# Side-chain edits in a minibinder against a UPF0033 domain-containing protein

The target was a UPF0033 domain-containing protein from Streptomycetaceae: MTAAGEADITVDGTGLLCVTLLLGLRAAIEDAAPGTHVHVMATDPAAPLDLPAWCHMTGHHYLGPVPNTAEPPVYALRLTTDARPTHPDAPWHTTEPSAGRREFT

The starting design was a 76-residue minibinder: SAYRRHFLAFVDSQKRFWDDFIEEKIREKGSRAAERRIRRIRREMLDLMERAMATVETLEEAEDYQRQMSSLVRQL

Folding the sequences together gives this model.
Amino acid sequence: MTAAGEADITVDGTGLLCVTLLLGLRAAIEDAAPGTHVHVMATDPAAPLDLPAWCHMTGHHYLGPVPNTAEPPVYALRLTTDARPTHPDAPWHTTEPSAGRREFT
Amino acid sequence: SAYRRHFLAFVDSQKRFWDDFIEEKIREKGSRAAERRIRRIRREMLDLMERAMATVETLEEAEDYQRQMSSLVRQL
């Protein structure tokens, strides 16, 4: 058993399709601070495609697969200040960042 | 619907990362036969995406899309 070098939050998405796993990820990080490191356990073969896509869409930093993880594969990301939240029912449905979003110029 | 409009945005984001992912898979395999197979699978993925973009309105439908997509990705 190891504990060193672990994430601040671990999301267990084993057995889930990415669309469902991403709903759980949203819920798990809802109140987490920017800079939080998150590990996502994911068995969906699309995870290495969909996790970076979701991070790109929301503004979080995708860090890639965690070395030496395969049962289950684990993927890392880091929360960012400017990330856009997604709806509880639709991981692809981003919302405007909460108050403080500036007008464009 | 708003649900589908946002689903389309997600699929568009997927396409950006899939192109990079596909190119990396082709580089890894390094053979003409593997490249042809991977590009065929990519075409199937794009066809699936187009159908999903036209039809998906619910989470259940998005899950069906994802199940089919994951099956294709497994073949890469």

All structures and outcomes below were computed by structure prediction rather than measured, and real binding may differ.

In the starting complex, binder helix 1 lay along a helical stretch of the target from Pro48 to Met57 and reached the loop bearing target Trp92. Binder helix 3 met target Leu17, Val19, Asp44 and Pro45. Both helices hydrogen-bonded to target Asp50. Each variant was built on the current lead, the best design up to that point, and compared with it.

## The middle of helix 1

The binder carrying Phe10His and Ser13Ala was predicted to far outperform the starting design. Binder Phe10 had rested against target Asp50, Met57 and Trp92, whereas His10 met target Val19 in a shifted pose. Binder Ala13 gave up serine's hydrogen bond to target His56 and only grazed target Ala53. New contacts from binder Phe17 to target Leu49 and binder Trp18 to target Ala46 may have helped. Neither edit could be credited alone, and both were carried forward.

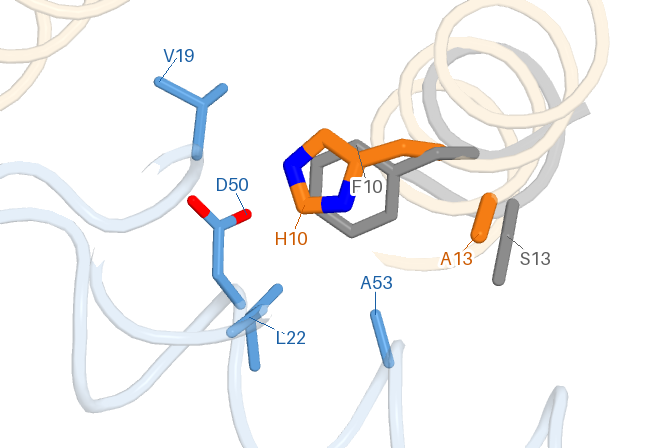
Phe10His and Ser13Ala near target Val19, Leu22, Asp50 and Ala53, with the old binder laid onto the new pose (old side chains gray, new ones orange, target residues blue). These views use one predicted model apiece and draw its polar contacts as dashes; the description keeps to bonds found in a majority of the models.

Trp18Leu, applied to this lead, yielded a looser predicted binder. The broad ring of binder Trp18 had covered target Ala46, Leu49 and Asp50, while leucine only brushed Leu49. The pose moved, and binder Glu63 lost its hydrogen bond to target Thr20. In this background the large ring appeared to steady the binder, and it was retained.

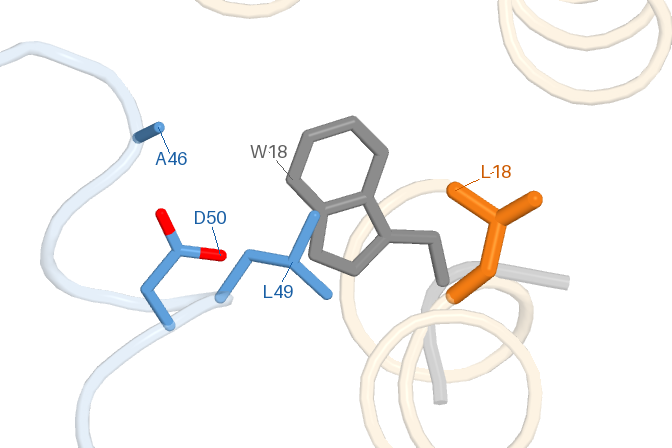
Trp18Leu beside target Ala46, Leu49 and Asp50.

## The contact faces of helices 1 and 3

For Tyr3Arg, Ala9Gly and Arg67Lys, the forecast was much worse binding. In the current lead, binder Tyr3 skimmed target Val19 and Leu23, binder Arg67 leaned on target Leu17, and binder Ala9 had no lasting contact. The variant could not be placed reliably, so its contacts were unknown. Glycine may have destabilized helix 1, but its effect was not isolated.

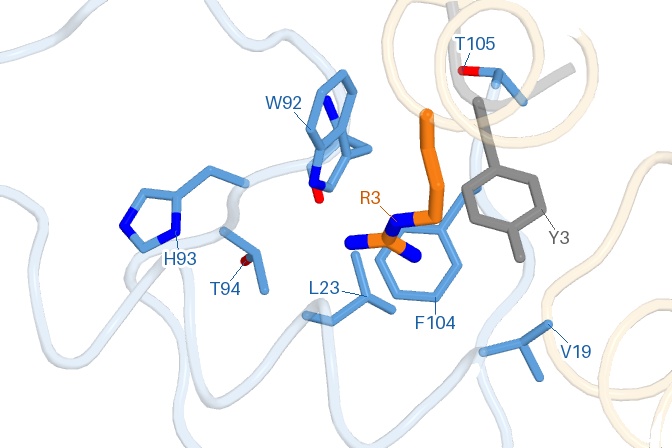
Tyr3Arg overlaid on the earlier pose, near target Val19, Leu23, Trp92 and His93.

With Ala2Ile, Ala13Val and Glu63Lys made, recognition of the target was expected to deteriorate sharply. No dependable pose emerged. Binder Ala2 had made no steady contact, and binder Ala13 had sat at the edge of target Ala53. Binder Glu63 had lain against target Leu17 and Val19 and hydrogen-bonded to target Thr20. Lysine cannot accept such a bond and valine suits helices less than alanine, so either could have contributed.

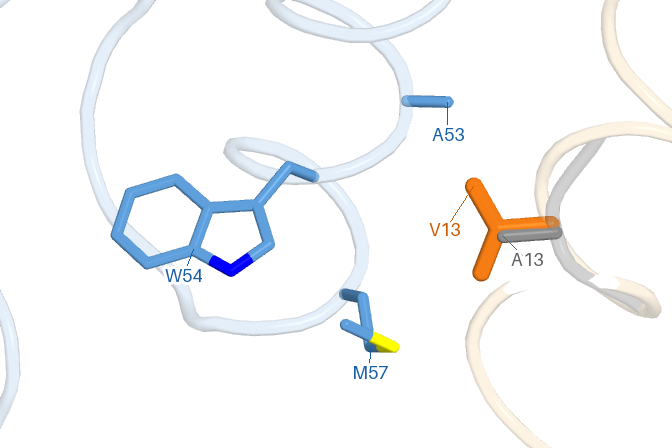
Ala13Val overlaid on the earlier pose, near target Ala53, Trp54 and Met57.

The variant with Phe17Leu, Phe21Leu and Ser70Asp had far lower predicted affinity than the current lead, and its placement was uncertain. The two binder rings had between them covered target Leu49, Pro52 and Ala53, and binder Ser70 had hydrogen-bonded to target Asp44. Reduced hydrophobic cover and repulsion between neighboring aspartates were both plausible causes.

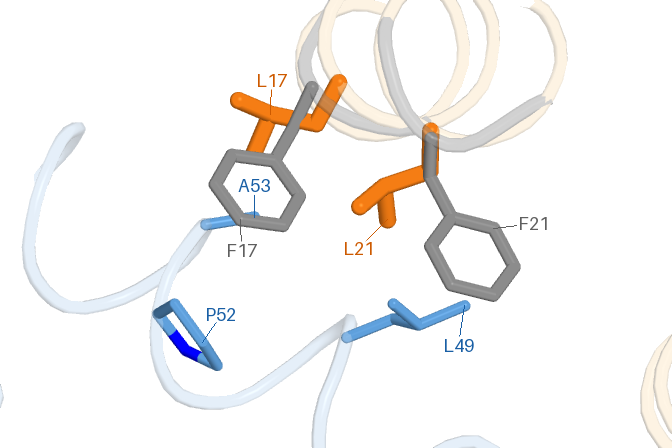
Phe17Leu and Phe21Leu overlaid on the earlier pose, near target Leu49, Pro52 and Ala53.

Modelling of His6Phe with Glu63Met indicated severely impaired binding and gave no trustworthy pose. Binder His6 had only skirted target Ala90, Pro91 and Trp92. Methionine at binder position 63 could offer nonpolar packing, but lacked the carboxylate that had bonded to target Thr20. Loss of that group was a possible explanation shared with the Glu63Lys variant.

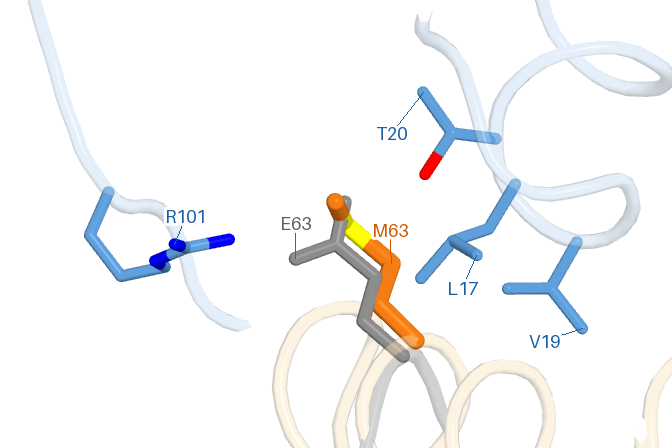
Glu63Met overlaid on the earlier pose, near target Leu17, Val19, Thr20 and Arg101.

The binder carrying His10Lys and Arg16Leu was predicted to underperform the current lead. Binder Lys10 left target Val19, formed a salt bridge with target Asp50 and lay along target Met57 and Trp92. Binder position 16 had no steady contact before or after. As the pose shifted, binder Phe17 lost target Leu49 and binder Trp18 lost target Ala46, so the new charge pair apparently did not offset the other changes.

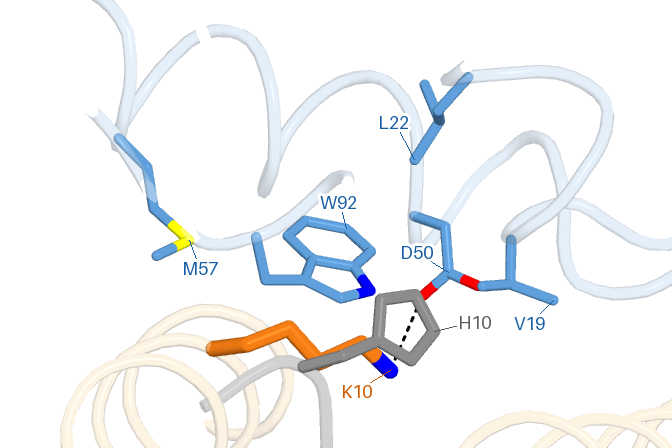
His10Lys among target Val19, Leu22, Asp50, Met57 and Trp92.

## The periphery

Ala2Thr and Glu57Tyr, applied together, yielded a much looser binder in the prediction. Neither binder position, one at the start of helix 1 and one in a loop, held a steady contact before or after. The pose nevertheless moved, again separating binder Phe17 from target Leu49 and binder Trp18 from target Ala46. The contacts did not explain so large a loss.

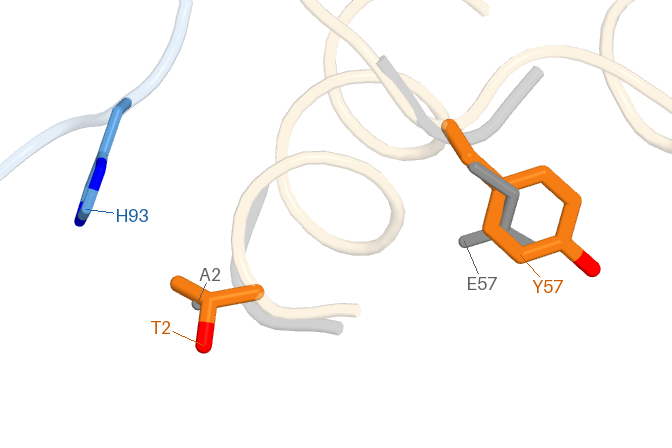
Ala2Thr and Glu57Tyr with target His93, the old binder laid onto the new pose.

## Around target Val19, Asp50 and Trp92

For Gln66Asp, the forecast was much worse binding. Binder Gln66, on helix 3, had nestled against target Leu17 and Val19 while hydrogen-bonding to target Asp50. The variant had no reliable pose. Aspartate is shorter and lacks the amide donor, so it probably replaced a favorable bond with repulsion from that target carboxylate.

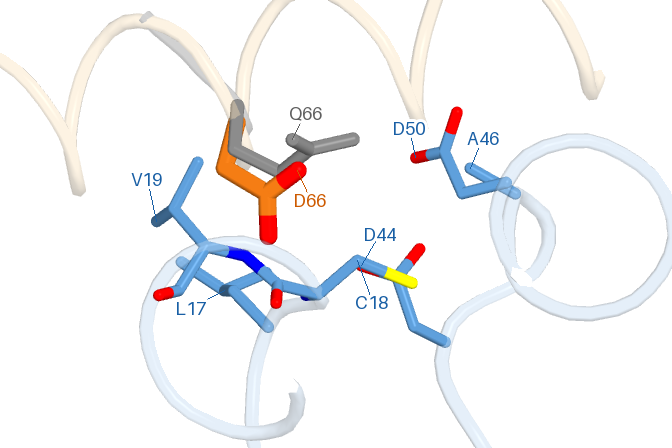
Gln66Asp overlaid on the earlier pose, near target Leu17, Val19, Asp44 and Asp50.

With His6Phe, His10Phe and Ser31Gly made, recognition was expected to deteriorate. Binder Phe6 settled against target Trp92, and binder Phe10 exchanged target Val19 for Leu22 and Asp50. Binder loop position 31 stayed out of the interface. Contacts from binder Phe17 to target Leu49 and binder Trp18 to target Ala46 disappeared, which may have outweighed the new aromatic packing.

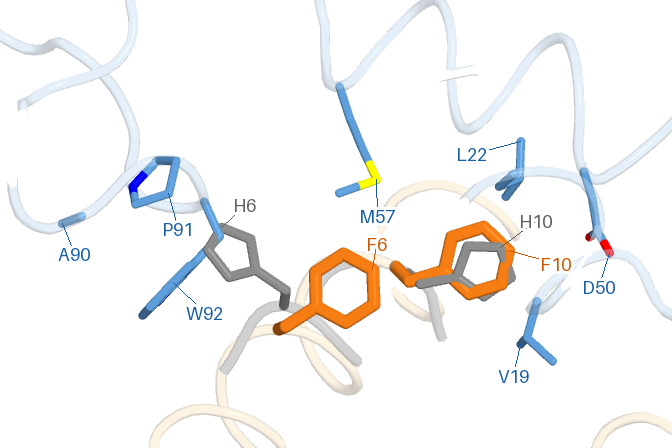
His10Phe and His6Phe near target Val19, Leu22, Asp50, Met57 and Trp92.

The variant with His6Trp, His10Phe and Phe17Val had far higher predicted affinity than the current lead. Where histidine had only grazed the target, binder Trp6 spanned target Leu22, Met57 and Trp92. Binder Phe10 kept target Val19 and added Leu22, Asp50 and Met57. In the shifted pose, binder Val17 met target Pro52, Ala53 and His56 but not Leu49. The two rings, a helical turn apart, appeared to fill a shared hydrophobic patch. All three edits were carried forward, their separate contributions unresolved by this variant.

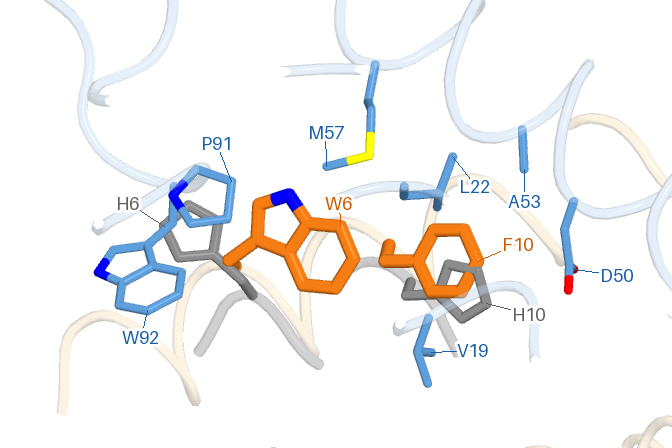
His6Trp and His10Phe near target Val19, Leu22, Asp50, Met57 and Trp92.

## The outer turns of helix 1

Modelling of Tyr3Leu indicated essentially unaltered binding. Binder Tyr3 had rested on target Trp92, whereas leucine turned to target Leu23. Binder Trp6 gained target Pro91, while binder Leu59 and Ala62 lost their packing against target Val19. The exchange seemed roughly even, and tyrosine was kept.

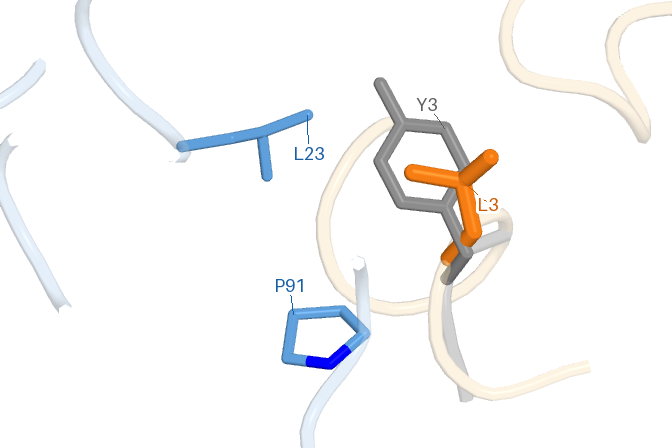
Tyr3Leu near target Leu23 and Pro91, the old binder laid onto the new pose.

The binder carrying Trp18Leu in this background was predicted to outperform the current lead, and the edit was carried forward. Tryptophan and leucine alike only brushed target Leu49. The ring had already lost the broader contacts it made earlier, which probably explained why removing it was no longer costly. The contacts did not account for the gain, since the only changes were losses, between binder Val17 and target Pro52 and between binder Ser70 and target Pro45.

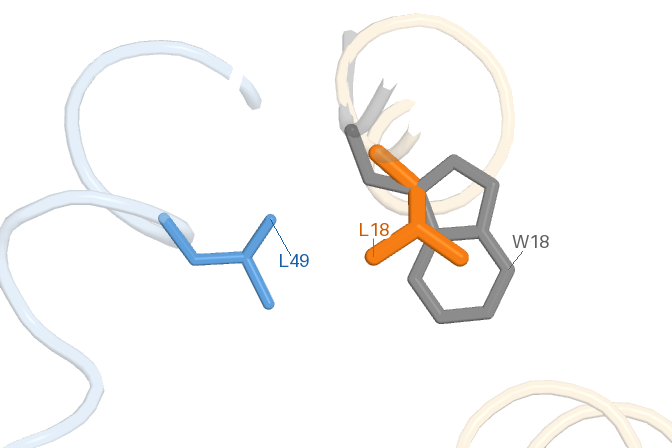
Trp18Leu beside target Leu49.

## The central patch and its surroundings

Phe10Leu, Arg16Lys and Arg74Glu, applied to this lead, yielded a looser predicted binder. Binder Leu10 kept target Leu22 and Met57 but no longer reached Val19 or Asp50. Binder Lys16 and Glu74 preserved the contacts with target His56 and Pro45, respectively. Poorer filling by leucine was a likely cause, although the charge reversal at binder position 74 could also have mattered.

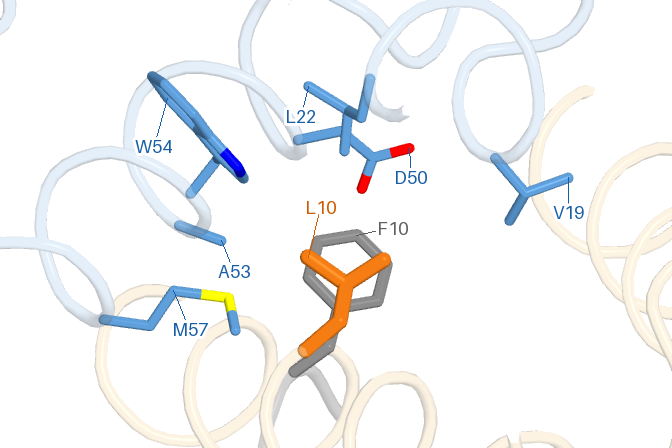
Phe10Leu among target Val19, Leu22, Asp50, Ala53, Trp54 and Met57.

For Ala54Glu, the forecast was little or no change in binding. This binder position lay on helix 2, and neither side chain engaged the target. A charge there seemed to be tolerated without benefit, so the current lead stood.

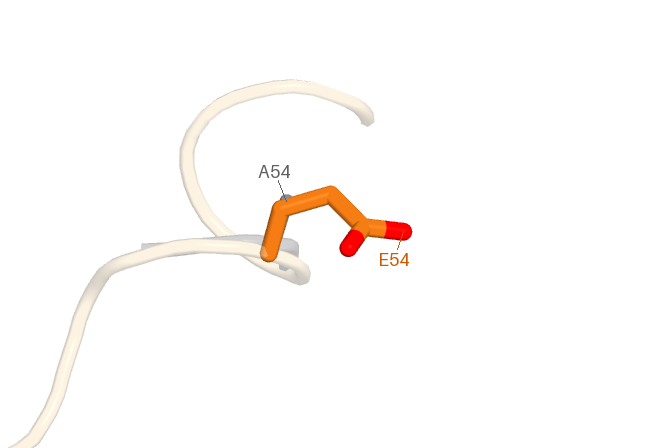
Ala54Glu, with no target residue close enough to be drawn.

With Tyr3Ile and Ala62Trp made, recognition was expected to deteriorate. Binder Ile3 lost tyrosine's contact with target Trp92. On helix 3, binder Trp62 pressed against target Val19 and Trp92, where alanine had only grazed Val19. Binder Trp6 meanwhile lost target Leu22 and Met57, suggesting that the added bulk displaced an already well-seated ring, though the edits were not separated.

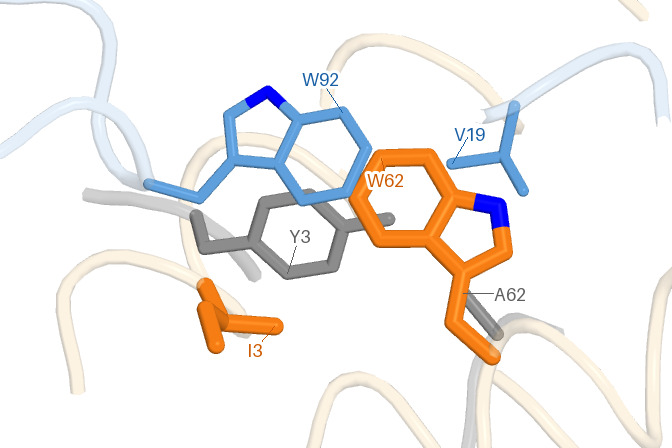
Ala62Trp and Tyr3Ile near target Val19 and Trp92.

## Positions facing target Met57 and Asp50

The Trp6Val variant had far lower predicted affinity than the current lead. Binder Val6 touched target Trp92 and His93 but missed Leu22 and Met57, which tryptophan had covered. The pose shifted, and binder Glu63 lost its hydrogen bond to target Thr20. This single edit suggested that hydrophobicity was insufficient without the reach of a large ring.

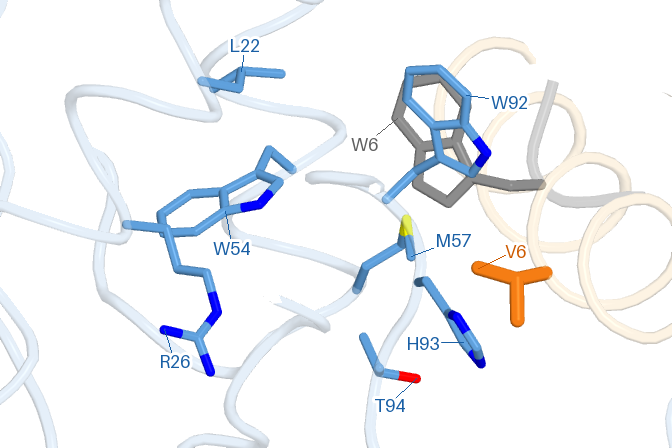
Trp6Val near target Leu22, Met57, Trp92 and His93.

Modelling of Gln66Arg indicated severely impaired binding. Binder Gln66 had fitted against target Leu17, Cys18 and Val19, hydrogen-bonding to the target's Val19 backbone and to its Asp50. Arginine kept target Cys18 and formed salt bridges with target Asp44 and Asp50, but lost the other packing and the backbone bond. The bond from binder Glu63 to target Thr20 also broke. A compact amide, able both to donate and to accept hydrogen bonds, apparently suited this site better than either charge.

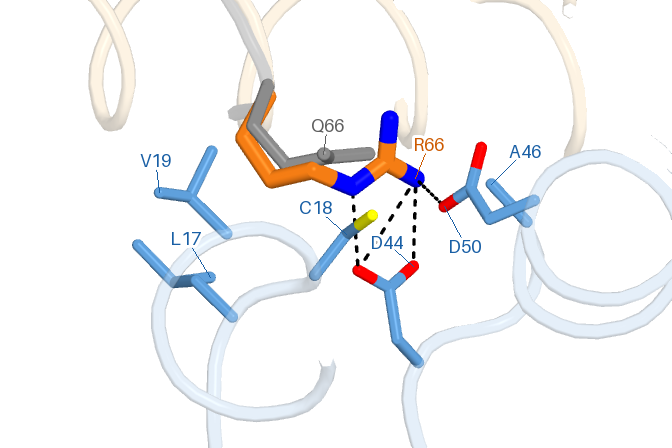
Gln66Arg among target Leu17, Cys18, Val19, Asp44, Ala46 and Asp50.

The binder carrying Trp6Thr was predicted to fall far short of the current lead. Like valine, binder Thr6 contacted target Trp92 and His93 and gave up Leu22 and Met57. Binder Gln66 also lost its bond to the backbone of target Val19. Similar results from a polar and a nonpolar side chain of similar shape pointed to insufficient size as the shared problem.

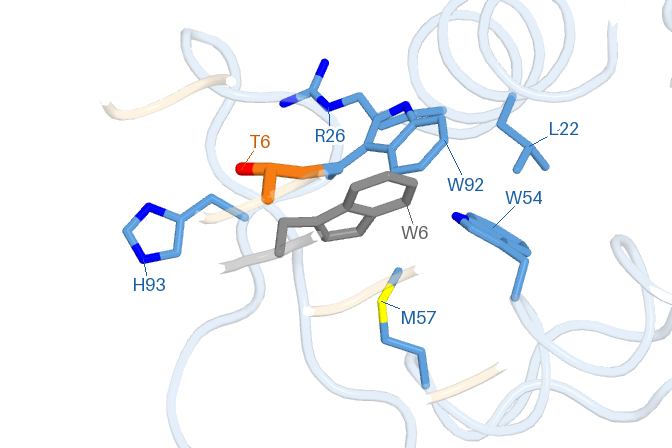
Trp6Thr near target Leu22, Met57, Trp92 and His93.

## The whole interface

The best design overall carried His6Trp, Ser13Ala, Phe17Val and Trp18Leu, with binder position 10 back at its starting phenylalanine. It was predicted to bind far better than the starting design, and its interface was modelled with confidence.

Its sequence was: SAYRRWFLAFVDAQKRVLDDFIEEKIREKGSRAAERRIRRIRREMLDLMERAMATVETLEEAEDYQRQMSSLVRQL

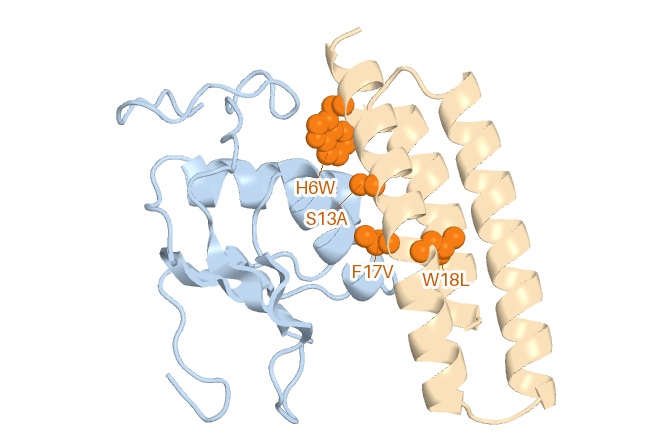
The whole final complex, with the target pale blue, the binder pale orange and the side chains that differ from the start as orange spheres.

The predictions most clearly favored two binder residues, each tested by single edits. Trp6 supplied a large ring spanning target Leu22, Met57 and Trp92, and Gln66 supplied a neutral amide linking the target's Val19 backbone to its Asp50. Alongside binder Trp6, Phe10 appeared to complete the hydrophobic patch, although it was never varied alone and histidine had served in an earlier lead.

The favored design placed modest nonpolar side chains at binder positions 13 and 17, against target Ala53, and kept binder Phe21 over target Pro48 and Leu49. It also retained hydrogen bonds from binder Glu63 to target Thr20 and from binder Ser70 to target Asp44. Support for these choices came only from combined edits. Binder position 18 depended on context, favoring tryptophan while the ring packed broadly and leucine once it did not.

The predictions argued against small side chains at binder position 6 and against either charge at position 66, even when salt bridges formed. Less firmly, they disfavored bulk at binder position 62, an acid at 70 and loss of the glutamate at 63.